An antibody Fv against acylphosphatase

The surface covered by this binder lay mostly near the C-terminus of the target, an acylphosphatase from Betaproteobacteria. It consisted of a loop bearing both acidic and aromatic side chains, flanked by parts of strands and helices. The structures and effects on binding described here were computer predictions, presumably reasonable guesses, and none was measured.

Target sequence: MNSVLEARRLVISGQVQGVSFRAAMVTEARRHGARGWVRNLTGGQVEAVIGGSGETVALMIAWARRGPPAALVTQVLVEEAQPEALTDYEHFIQIASL

Starting Fv: VH: QVQLKQSDAELVKPGASVKISCKASGYDLTDSEAHWVKQKPEQGLDWIGYIDTEFGDTKYNEKFKDKVTLTADKSSSTASMHLNSLTSEDSAVYFCKRINPFFAYWGQGTTLTVSS VL: DILMTQSHKFMSTSVGDRVSITCKASQDINKYLAWYQQKPGRSPKVLIYSATSRYTGVPDRFTGSGSGTDFTLTISNVQSEDLTDYFCQQHKSSPRTFGVGTKLELK

In silico complex, binder last:
Amino acid sequence: MNSVLEARRLVISGQVQGVSFRAAMVTEARRHGARGWVRNLTGGQVEAVIGGSGETVALMIAWARRGPPAALVTQVLVEEAQPEALTDYEHFIQIASL
Amino acid sequence: QVQLKQSDAELVKPGASVKISCKASGYDLTDSEAHWVKQKPEQGLDWIGYIDTEFGDTKYNEKFKDKVTLTADKSSSTASMHLNSLTSEDSAVYFCKRINPFFAYWGQGTTLTVSS
Amino acid sequence: DILMTQSHKFMSTSVGDRVSITCKASQDINKYLAWYQQKPGRSPKVLIYSATSRYTGVPDRFTGSGSGTDFTLTISNVQSEDLTDYFCQQHKSSPRTFGVGTKLELK
């Protein structure tokens, strides 16, 4: 079985801002060794790009569907990601919101 | 926009220690990994390791782990590399490289000369 | 460690020519490869990331190709400022490793 780096873009909807979603996602990404970033969008969603093994990406998506305790996640849209998840960067950071 | 300024060239004696710094400045600098690379004339580039400036995590190339200690000071946006027990084999240009998912910036390099 | 081999340390060319610089990885690195340009006395500058993607501001004459183990940087319509050093770098595995470089010289 070939280990392939996968990348996904997530748009997470619900009561997901102001509930420590981004900070919790950074912590979760560190646990699983996921690469990428997370930010708030002006429409109230959280946007993320997640890179890693297929297992890592799947675990991060499953976590995002639950969110941190204070969140109410109603939808997670999952799309193919842009190539920044394939850069030399190994960590997961919170970036400036839109 | 983002600027990386490394400390000045160093001339040191064998057995000494040195600290090379890499200070980031610019618009809304987001925390990133600070990577370090050694370049000797005609020998190409060796990756030394990185430090994550947000969390302090480090990763070292095995060949440098006993030579190098990486640190970061988030409040001053400075990453530093400490080299110990210097020998002539440590004479090189050392670059810092700051990366995140969107950018990769290189410092100007710091020349270290270890001479009797 | 993944060995990155650039088979030619030197290549001669003329302004206006097309030249291809090769890089071979000792094991499959998928597309986790970058190409750098370095002028004497200067720091490296990234040209290509993810094997094929051009960094912002890099001229169209620089093209990256390949995946797996065999990679090529192609420079079409070589300009005088292109006559310098080029390195590949893999970031599939730790430690990151570089090719020894290829110096592009005036014929």

Residues were numbered sequentially along each chain, without an antibody numbering scheme. Each variant was compared with the parent sequence, meaning the best design up to that point.

Light-chain Y32W changed a CDR-L1 tyrosine that hydrogen-bonded to the backbone of target L5 and lay against L5 and L86. It seemed to leave predicted affinity far lower, and no reliable binding arrangement emerged. Tryptophan is bulkier and lacks the hydroxyl, so it probably could not reproduce the tyrosine's fit.

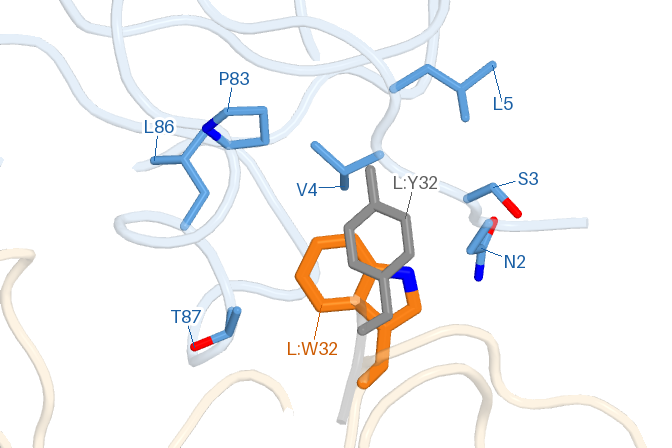
Light-chain Y32W near target L5, P83, L86 and T87, with the old side chain gray, the new one orange and target residues blue. Only one of the repeated predictions is pictured each time, with dashes for its possible hydrogen bonds; a bond that most other predictions lack is treated as absent in the text.

Heavy-chain Y50F removed the hydroxyl from a CDR-H2 tyrosine that hydrogen-bonded to target E90 and rested against E90 and H91. The change greatly weakened predicted binding, leaving the complex without a convincing structure. Since the ring was retained, the hydrogen bond to the carboxylate was probably the critical loss.

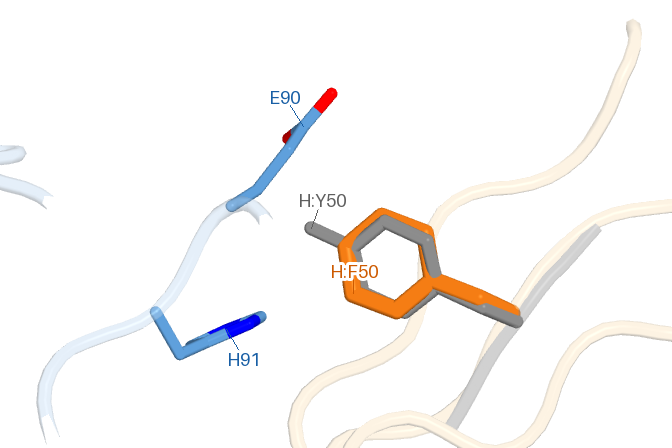
Heavy-chain Y50F, overlaid on the parent pose, with target E90 and H91.

Heavy-chain F55W enlarged a CDR-H2 ring that touched target V26 and R30. This variant outperformed the parent sequence in the predictions and replaced it. The tryptophan contacted only R30, while heavy-chain D57 gained a hydrogen bond to target H91. A broad indole suits the flat, charged end of arginine, which may have contributed along with the new bond.

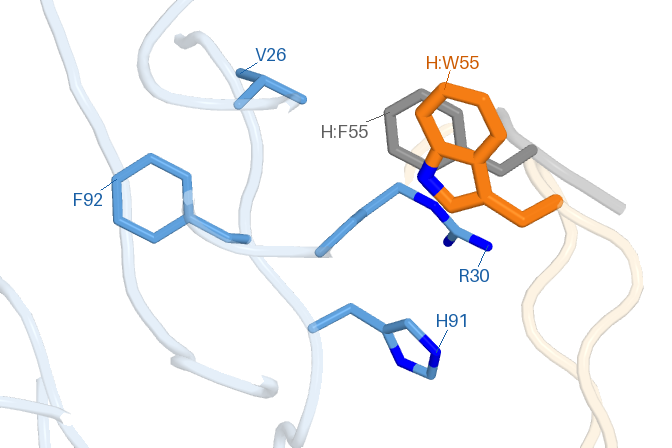
Heavy-chain F55W with target V26, R30, H91 and F92.

Heavy-chain K97E reversed the charge of a CDR-H3 lysine that formed a salt bridge with target D88. The variant was expected to bind far more loosely and could not be placed on the target with confidence. Two facing carboxylates had presumably turned attraction into repulsion.

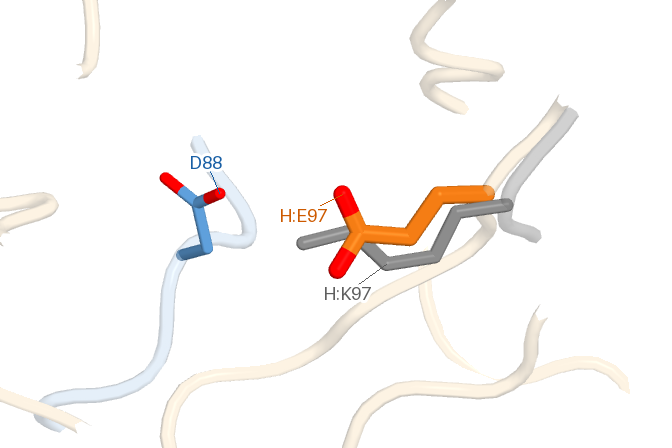
Heavy-chain K97E, overlaid on the parent pose, with target D88.

Light-chain S53D put an acid in place of a CDR-L2 serine with no persistent target contact. If this change were made, the modelling suggested, binding would be compromised. The aspartate found no steady partner either, the binder shifted, and light-chain S50 lost contact with target P83. Repulsion from nearby target E84 was a plausible cause.

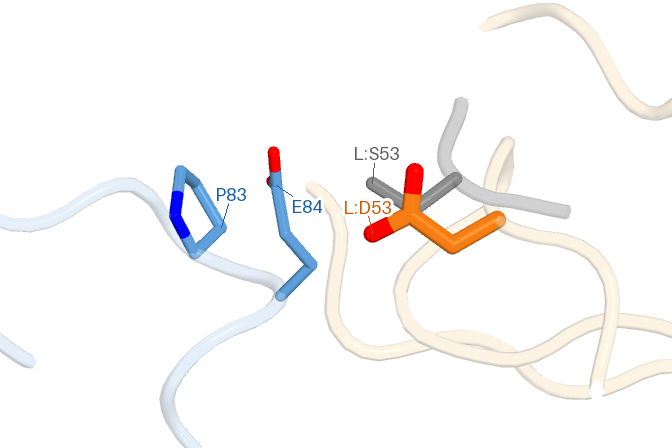
Light-chain S53D with target P83 and E84.

Heavy-chain D31L replaced a CDR-H1 aspartate that lay against target I93. It appeared to leave predicted affinity higher, and the variant became the parent sequence. The leucine made no lasting contact with the target, so the contacts did not explain the gain.

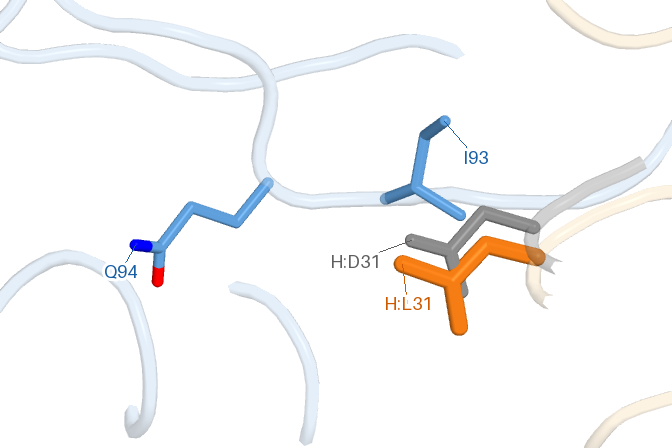
Heavy-chain D31L with target I93 and Q94.

Light-chain R96L changed a CDR-L3 arginine that formed salt bridges with target D88 and E90 and hydrogen-bonded to the D88 backbone. The change sharply weakened computed binding, and no credible complex formed. Leucine offers neither charge nor a side-chain hydrogen-bond donor, which probably left both acids short of a partner.

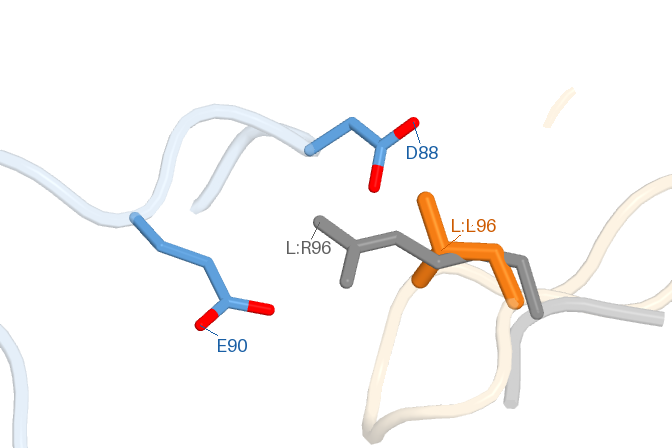
Light-chain R96L, overlaid on the parent pose, with target D88 and E90.

Heavy-chain L31M exchanged the newly introduced leucine, which had no regular target contact, for a more flexible side chain. In the predictions it underperformed the parent sequence, so leucine stayed. Methionine did not settle against the target either. The contacts gave no reason for the difference, but hydrophobicity alone seemed insufficient here.

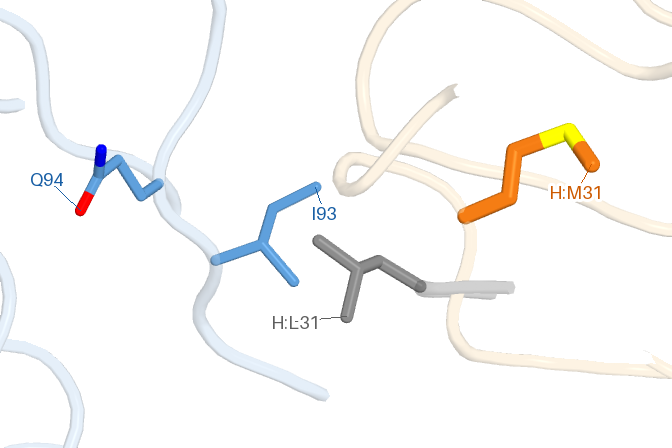
Heavy-chain L31M with target I93 and Q94.

Light-chain H91K replaced a CDR-L3 histidine that rested on target T87 and D88. This variant was predicted to bind more loosely. The lysine stayed against D88 and formed a salt bridge with it, but lost T87. Because heavy-chain K97 and light-chain R96 already paired with that aspartate, another positive charge may have been worth less than the ring's fit.

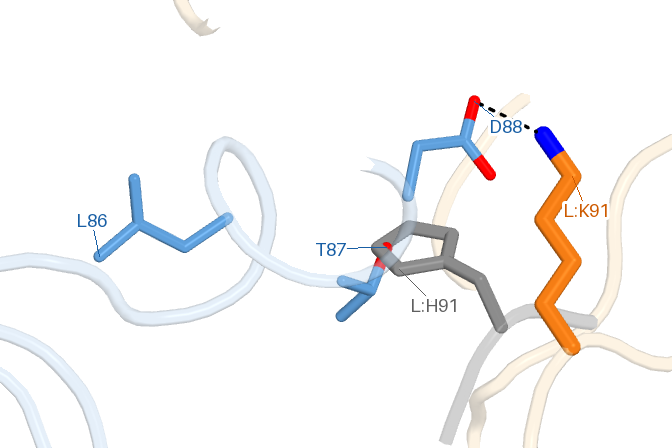
Light-chain H91K with target L86, T87 and D88.

Light-chain R96S put a small polar residue in place of the arginine bridging target D88 and E90. With this change, binding would probably be severely compromised, and the prediction gave no dependable arrangement. Serine can form hydrogen bonds, but it was presumably too short to span the acids, and it carried no charge.

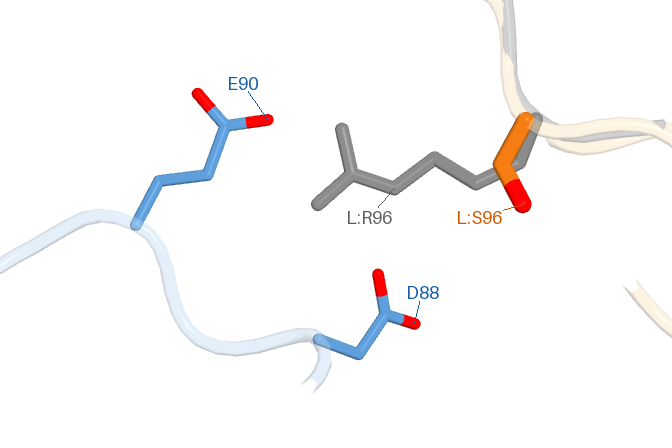
Light-chain R96S, overlaid on the parent pose, with target D88 and E90.

Light-chain S50L enlarged a CDR-L2 serine that sat against target E84. It seemed to leave computed affinity much lower, with the binder's position unresolved. A branched, nonpolar side chain may have been too large for this close approach to a polar surface.

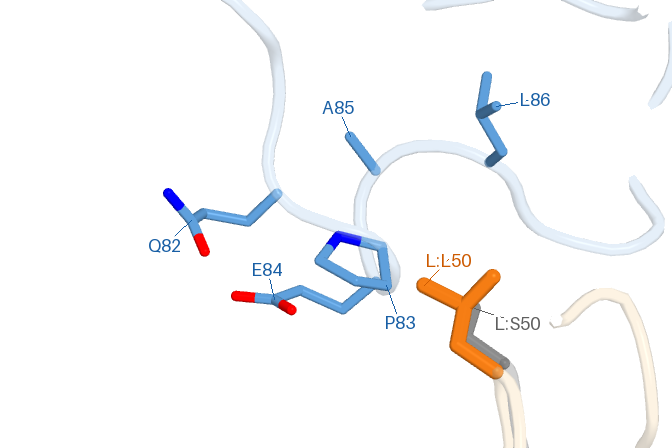
Light-chain S50L, overlaid on the parent pose, with target residues Q82 through L86.

Heavy-chain F102Y added a hydroxyl to a CDR-H3 ring nestled against target W37 and I95. The change weakened predicted binding greatly, and no trustworthy complex was found. This hydrophobic patch probably had no room or no partner for a polar tip.

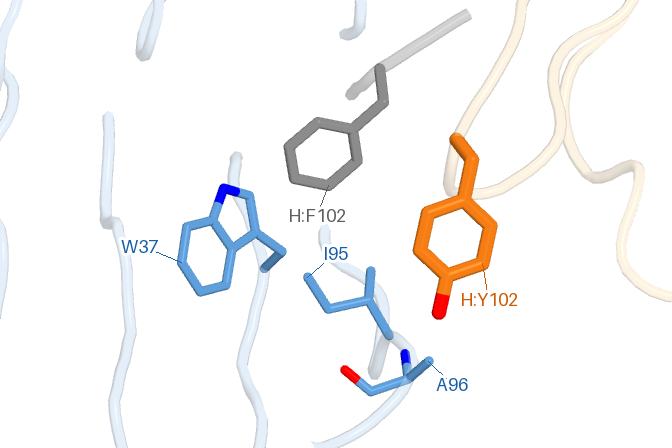
Heavy-chain F102Y, overlaid on the parent pose, with target W37, I95 and A96.

Light-chain K31T shortened and neutralized a CDR-L1 lysine that held no steady target contact. The variant fell far below the parent sequence in predicted binding. The threonine only grazed target P83, which did not account for so large an effect. Losing a positive charge near an acidic surface was one possible explanation.

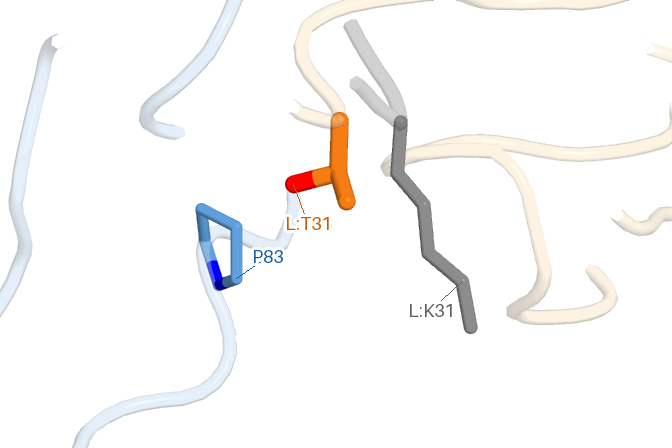
Light-chain K31T with target P83.

Light-chain Y49R changed a framework tyrosine that just brushed target E84. The variant was expected to bind more tightly and was carried forward as the parent sequence. The arginine made only slight contact with target T87, while light-chain S53 came to rest on target E84. The arginine formed no salt bridge, so any benefit from its charge was probably longer-range attraction.

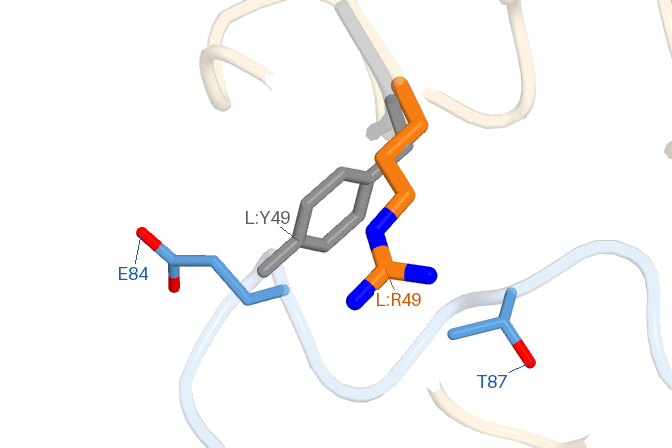
Light-chain Y49R with target E84 and T87.

Light-chain Y32F removed the hydroxyl from the tyrosine that bonded to the backbone of target L5 and touched L5 and L86. Were it made, modelled binding would suffer badly. Phenylalanine kept both leucine contacts and added target P83, and the light-chain K92 backbone gained a hydrogen bond to target R35. However, the bond to L5 disappeared, as did that between heavy-chain D57 and target H91. Taken with the tryptophan variant, this suggested that an aromatic ring needed the hydroxyl here.

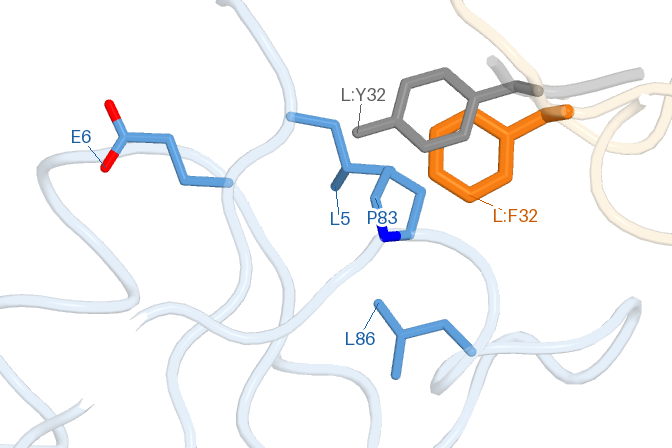
Light-chain Y32F with target L5, E6, P83 and L86.

Heavy-chain D52L replaced a CDR-H2 aspartate that both touched and hydrogen-bonded to target H91. It appeared to leave predicted affinity far lower. Leucine still touched the histidine but could not bond to it, and the binder shifted. Heavy-chain P101 gained contact with target L86, and light-chain Y32 and S50 with target T87. Meanwhile heavy-chain T30, S32 and D57 lost their interactions with target I93, Y89 and H91, respectively. The aspartate had probably anchored a polar network that extra packing could not replace.

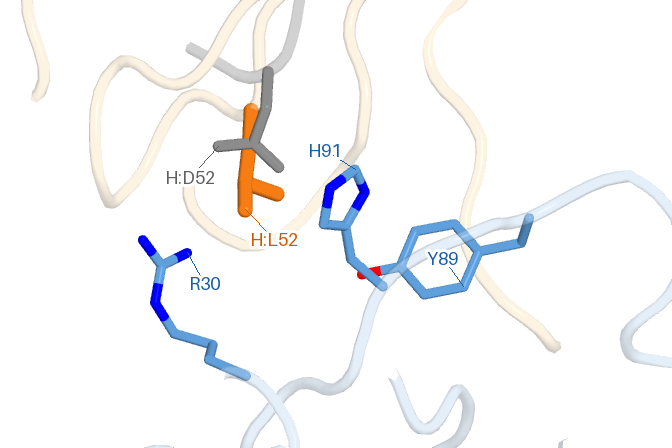
Heavy-chain D52L with target R30, Y89 and H91.

Light-chain R96N substituted a neutral amide for the arginine that lay against target D88 and E90, paired with both charges and bonded to the D88 backbone. The change strongly weakened predicted binding and yielded no reliable structure. Together with leucine and serine, it implied that this position needed length and positive charge, although the variants did not separate the two.

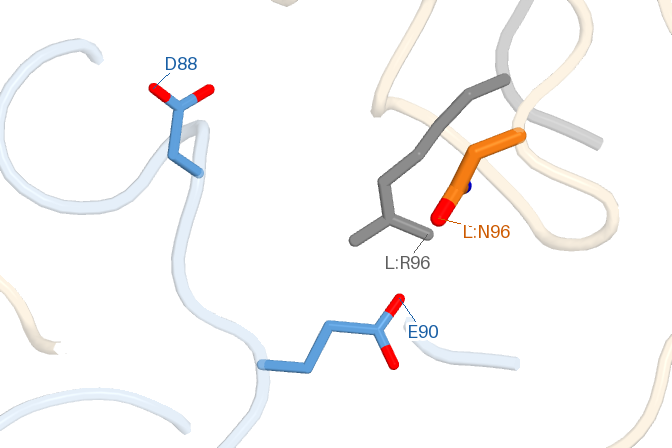
Light-chain R96N, overlaid on the parent pose, with target D88 and E90.

The best design overall combined heavy-chain D31L/F55W with light-chain Y49R. Its predicted binding was far better than that of the starting Fv, although the modelled interface carried only moderate confidence.

Final Fv: VH: QVQLKQSDAELVKPGASVKISCKASGYDLTLSEAHWVKQKPEQGLDWIGYIDTEWGDTKYNEKFKDKVTLTADKSSSTASMHLNSLTSEDSAVYFCKRINPFFAYWGQGTTLTVSS VL: DILMTQSHKFMSTSVGDRVSITCKASQDINKYLAWYQQKPGRSPKVLIRSATSRYTGVPDRFTGSGSGTDFTLTISNVQSEDLTDYFCQQHKSSPRTFGVGTKLELK

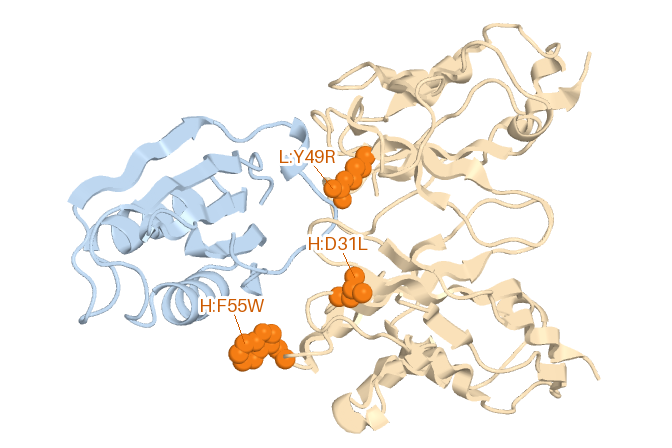
The final complex, with the target pale blue, the binder pale orange and side chains differing from the start as orange spheres.

The predictions favored a binder built around the target loop from D88 to H91. Its acids called for positive charges at heavy-chain K97 and light-chain R96, with a tyrosine hydroxyl at heavy-chain Y50, and target H91 called for a polar partner at heavy-chain D52. Around this core, the preferred residues were phenylalanine at heavy-chain 102 against target W37 and I95, tyrosine at light-chain 32 against target L5, histidine at light-chain 91 and a small serine at light-chain 50.

The predicted gains came at the edges, from tryptophan at heavy-chain 55, leucine at heavy-chain 31 and arginine at light-chain 49. The changes to avoid were adding acids or removing positive charges near the target's acidic stretch, deleting hydrogen-bonding groups, and putting bulk or a hydroxyl where a side chain already fitted closely.